Biochemist: A tryptophan on a strand of the target, 8-oxo-dGTP diphosphatase from Gammaproteobacteria, meets our minibinder through both packing and backbone hydrogen bonding.

The target sequence: MPNTAPEPGYIAVAAAVIVDGTGRCLLSYRHSGQHQGDCWEFPGGKLEPGESAEQALRRELHEELGITAEIGPLLHQQQHRYSDKSVQLFFFQVERWRGEPTGREGQPLSWQHVAALKPEQFPAANRELVAQLQRAERSPSAARD

The starting binder: MSREERRREVIRAMRRAQRRNPPNPGLEVIFSFEPSVLSPEVFARARELYPNAKVRLVPRPPR

In silico complex, binder last:
């Protein structure tokens, strides 16, 4: 997916689907003081000026989780309009990293089985991705890791 | 803030996360807290709040 430049008027965000090879992905807890708070979400953050989505994600995963991640393929991108801003999200697969994931900003983390995720419990911008991941779990031809 | 007050905040943080996404079988939850609040009391409370999940309490490095 070559186009990771944000659309005008959108805040670009990169996020990771971090997988451990047993059907689990890593989620980070968004507390109530953040936009769309009090939910588990895929780790990531906003791009800074001059960053590609991959560069931003590598930086955010180091800052938030303390890992040096190999950024894999772009799995999904999504535009979402909120009442006060518009966001463009780029979701990358991450299956290799150095270090032990920890909540360096104090946020809880959880390893949760993809099959057990409930799309309605995620922010609206994440729901199509969650559904896509769960479909891939049911289809052996989509499981490449 | 006293060490005891910080420990109470840690316990509340674990409770909030538990309430929002109750653990399912096989769930693993990782909390990163200042080393000064990682005590037998906090570990015991974590086991009470997450009886059906693997819970890890790890020290958070200083900022």

Structural biologist: These structures and outcomes are all model predictions, so experiments might show different effects on binding.

Biochemist: The first candidate changes the binder's R to S at position 56 and R to N at position 60. What happens?

Structural biologist: R56 forms a salt bridge with target E100, and R60 rests against target G106. The pair is predicted to diminish binding. No reliable bound arrangement emerges, though losing the bridge may contribute.

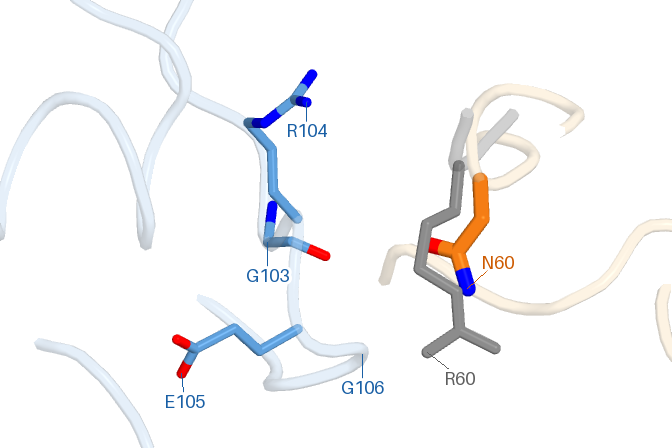
R to N at position 60 near target E105 and G106, with the old side chain gray, the new orange and target residues blue. Throughout, dashed lines are the polar contacts of just the one model drawn; the text follows the consensus of the predictions, so the two can differ.

Biochemist: What about L to N at position 27, with R to F at position 56?

Structural biologist: L27 touches target Q112, while R56 pairs with target E100. This is computed to be unfavorable, perhaps because phenylalanine, like serine, cannot complement that charge.

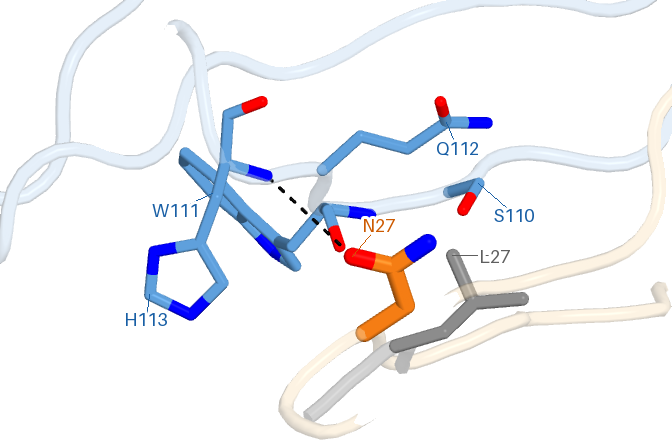
L to N at position 27, near target Q112 and H113.

Biochemist: And L to F at position 27, with F to Y at position 31?

Structural biologist: The originals contact target Q112 and P108, respectively. The modelled interface deteriorates sharply. Added bulk could crowd either spot, but there is no dependable structure to check.

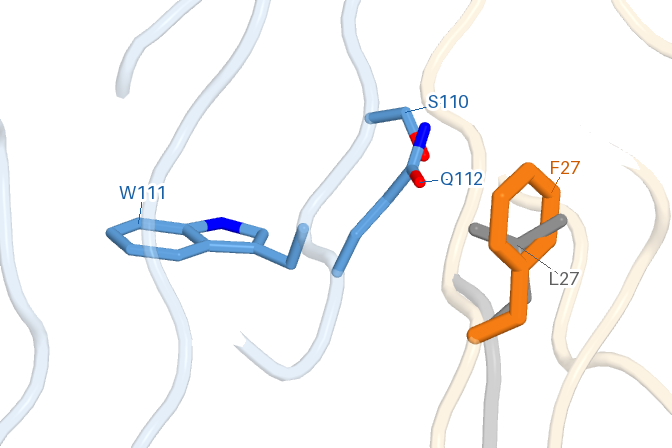
L to F at position 27, beside target W111 and Q112.

Biochemist: Suppose we take P to Y at position 25 and R to E at position 60?

Structural biologist: P25 grazes target H113, and R60 meets target G106. We expect a weaker binder. Glutamate might repel target E105, or the loop might need proline's rigidity.

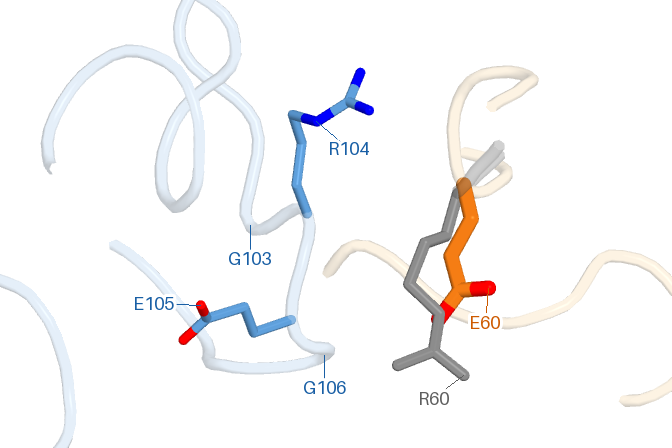
R to E at position 60, near target E105 and G106.

Biochemist: How about R to L at position 20 and E to L at position 28?

Structural biologist: Helical R20 lies against target Y29 and D38. E28, on a strand, forms a salt bridge with target R24 and both packs and pairs backbones with target W111. The combination is predicted to diminish binding greatly, possibly because leucine cannot keep that bridge.

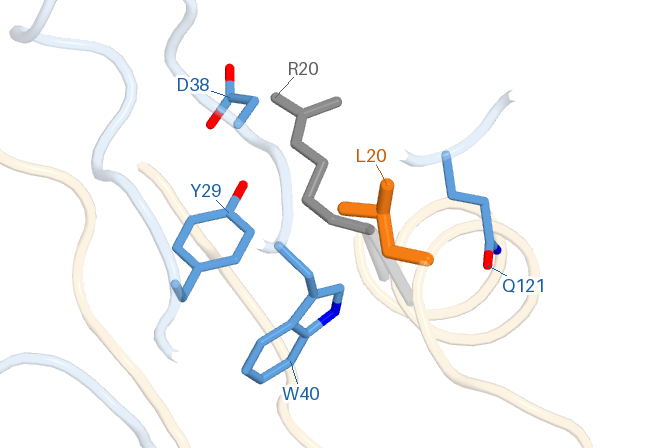
R to L at position 20, near target Y29, D38 and W40.

Biochemist: Then R to E at position 16, with P to G at position 25?

Structural biologist: The originals only brush target Y29 and H113, respectively. The result is computed to be unfavorable, which such faint contacts don't explain.

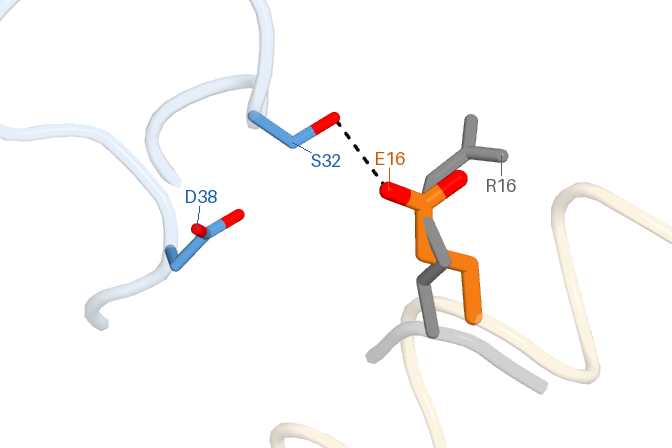
R to E at position 16, near target S32 and D38.

Biochemist: What does E to W at position 28 do alone?

Structural biologist: It replaces the partner of target R24 and W111, and the modelled interface deteriorates severely. Both hydrophobic replacements here accompany large losses, suggesting that the negative charge matters.

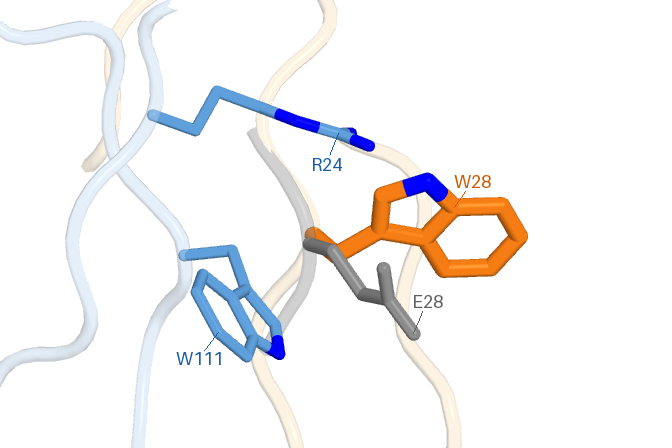
E to W at position 28, beside target R24 and W111.

Biochemist: And N to E at position 24?

Structural biologist: Binder N24 sits in a loop against target A116. This candidate is expected to be a weaker binder; a longer, charged side chain may fit poorly there.

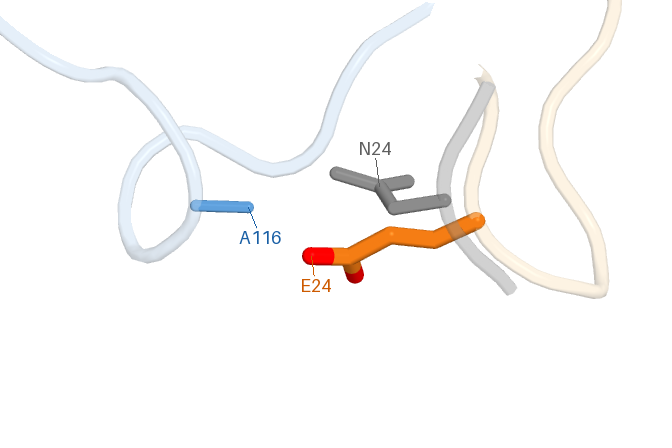
N to E at position 24, beside target A116.

Biochemist: What about F to T at position 31?

Structural biologist: F31 leans from the binder's strand onto target P108. Threonine is predicted to diminish binding. As with every candidate so far, its placement is uncertain, but aromatic rings often stack well on proline. The starting design remains the baseline.

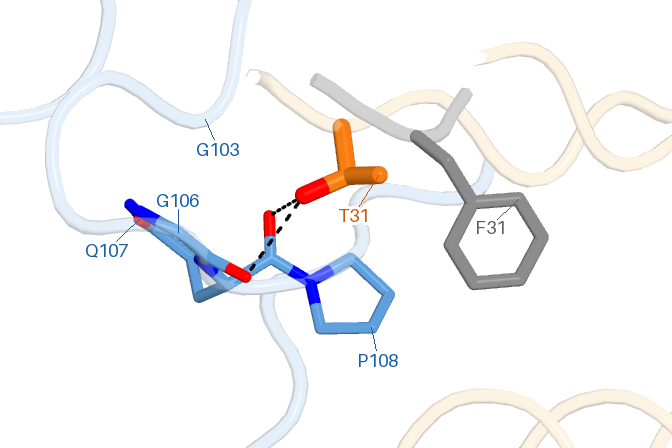
F to T at position 31, near target Q107 and P108.

Biochemist: Suppose R to L at position 20 comes with L to D at position 27?

Structural biologist: R20 contacts target Y29 and D38; L27 contacts target Q112. The modelled interface improves, making this the baseline. L20 stays against D38, while D27 keeps Q112 and adds a hydrogen bond to the target's H113 backbone. That bond may help, though neither substitution is isolated. The earlier loss involving L20 now looks more attributable to removing E28.

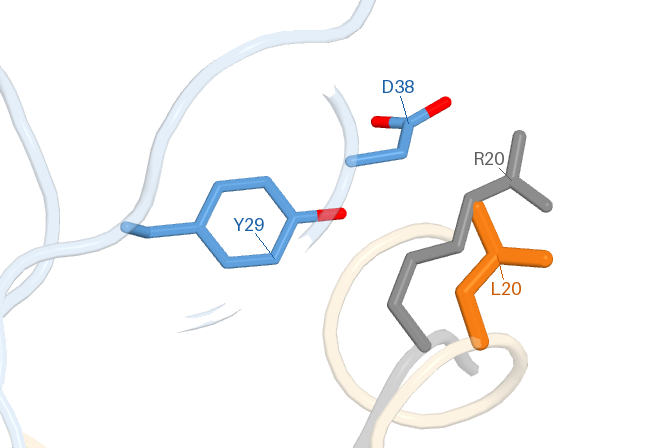
R to L at position 20, beside target Y29 and D38.

Biochemist: How does A to L at position 13 fare?

Structural biologist: This helical alanine has no consistent target contact. The substitution is predicted to boost binding greatly and joins the baseline. Leucine reaches target Y29 and P108, probably covering hydrophobic surface beyond alanine's reach. Along the helix, binder R16 gains contact with target D38, and binder A17 gains packing and a backbone hydrogen bond with target W40.

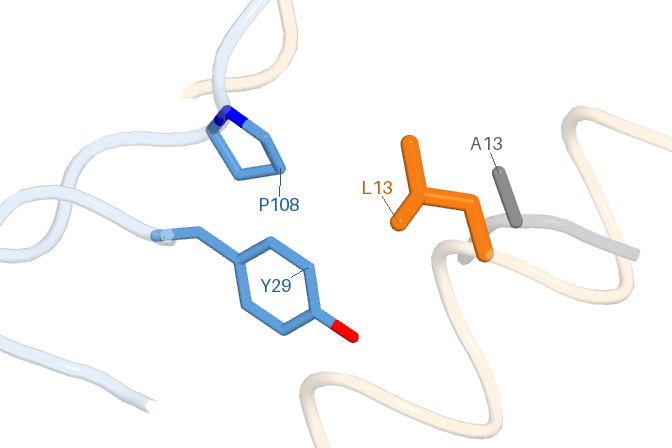
A to L at position 13, beside target Y29 and P108.

Biochemist: And L to A at position 13, with F to M at position 31?

Structural biologist: Both originals touch target P108, and L13 also meets target Y29. This is computed to be strongly unfavorable, with no trustworthy placement. Thinner packing around that proline is a plausible cause.

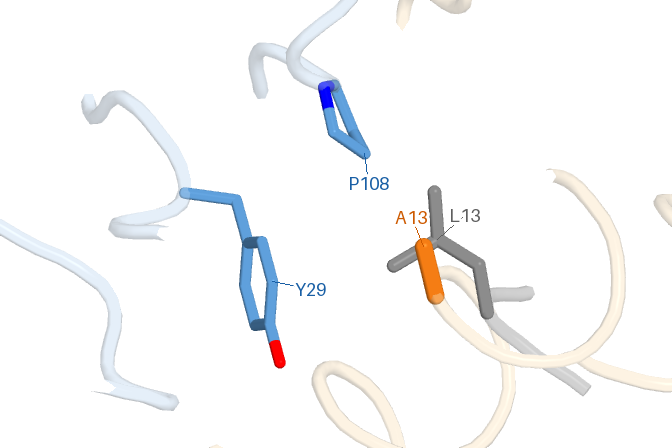
L to A at position 13, beside target Y29 and P108.

Biochemist: What of I to V at position 30 and P to V at position 62?

Structural biologist: I30 pairs backbones with target L109; P62 has no lasting contact. Predicted binding is about unchanged, so the baseline stays. V30 keeps the pairing, presumably because valine also suits strands. V62 remains unengaged, and binder S32 loses its contacts with target G103.

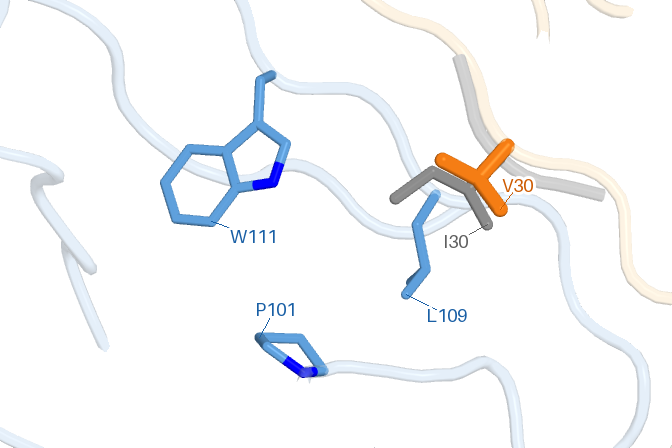
I to V at position 30, near target L109 and W111.

Biochemist: Then L to R at position 20, with S to H at position 32?

Structural biologist: In this baseline, L20 touches target Y29 and D38, and binder S32 hydrogen-bonds to the target's G103 backbone. The pair is computed to be neutral and isn't kept. R20 shifts to target C39. H32 keeps G103 and adds target T102, L109 and Q107, but binder N21 and G26 lose hydrogen bonds. Gains and losses may cancel.

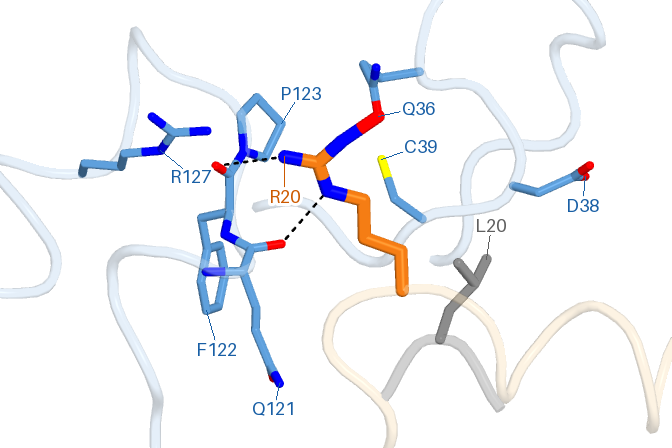
L to R at position 20, near target D38 and C39.

Biochemist: How about A to I at position 17 and R to K at position 60?

Structural biologist: A17 sits against target Y29 and W40; R60 touches target G106 and bonds to the target's E105 backbone. This candidate is expected to be a stronger binder and becomes the baseline. I17 spans Y29, W40 and target P108, plausibly filling that patch better, while K60 lies against E105 and G106. Binder N21 gains hydrogen bonds to target Y29 and D38, although L13 loses its packing and L20 leaves Y29.

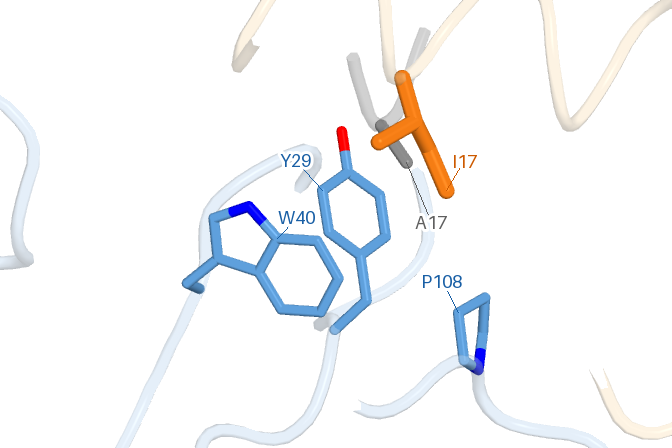
A to I at position 17, beside target Y29, W40 and P108.

Biochemist: And K to R at position 60?

Structural biologist: K60 contacts target E105 and G106. The modelled interface holds about level, so lysine stays. Arginine retains only G106, and binder I30 gains packing against target L109. This suggests I17 supplies the preceding gain.

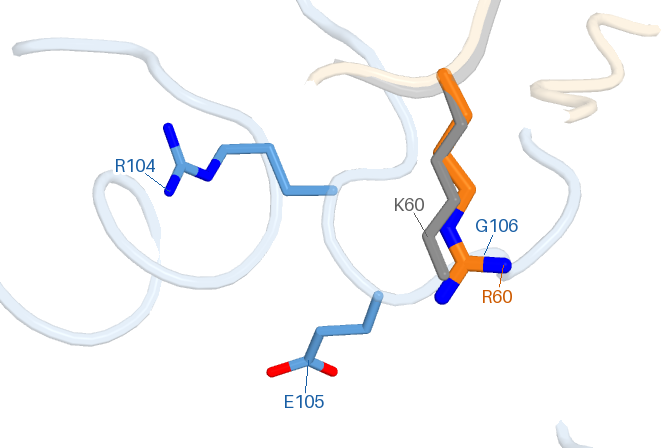
K to R at position 60, near target R104, E105 and G106.

Biochemist: Which design comes out best overall?

Structural biologist: The one carrying L13, I17, L20, D27 and K60, which is expected to be a far stronger binder than the start.

Its sequence: MSREERRREVIRLMRRIQRLNPPNPGDEVIFSFEPSVLSPEVFARARELYPNAKVRLVPKPPR

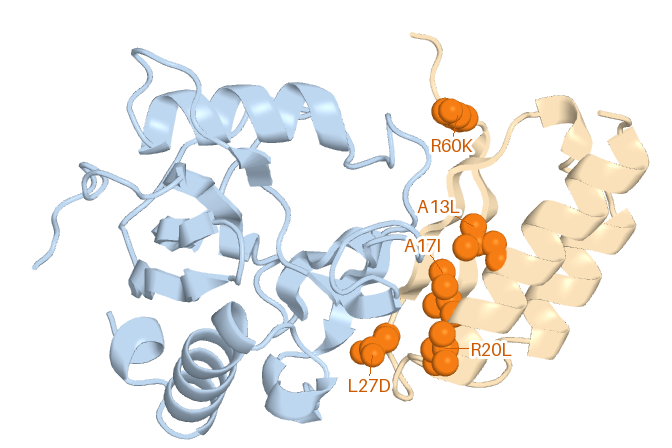
The whole final complex, with the target pale blue, the binder pale orange and side chains differing from the start as orange spheres.

Biochemist: So what does this target want from a binder?

Structural biologist: The predictions favor a strand pairing with target L109 and W111, with acidic E28 facing target R24 and phenylalanine at 31 against target P108. Nearby, basic R56 complements target E100.

On the helix, they favor larger aliphatic side chains toward target Y29, W40 and P108: L13 helps when position 17 is alanine, and I17 finally occupies that patch. Binder R16 pairs with target D38, while the short polar loop residues N21, N24 and D27 supply hydrogen bonds.

Position 60 accepts lysine or arginine, and positions 20, 30 and 32 appear tolerant. The predictions argue against hydrophobic residues at 28, glutamate at 24 and threonine at 31. Less certainly, since those substitutions come in pairs, they also discourage removing P25 or the positive charges at 16, 56 and 60.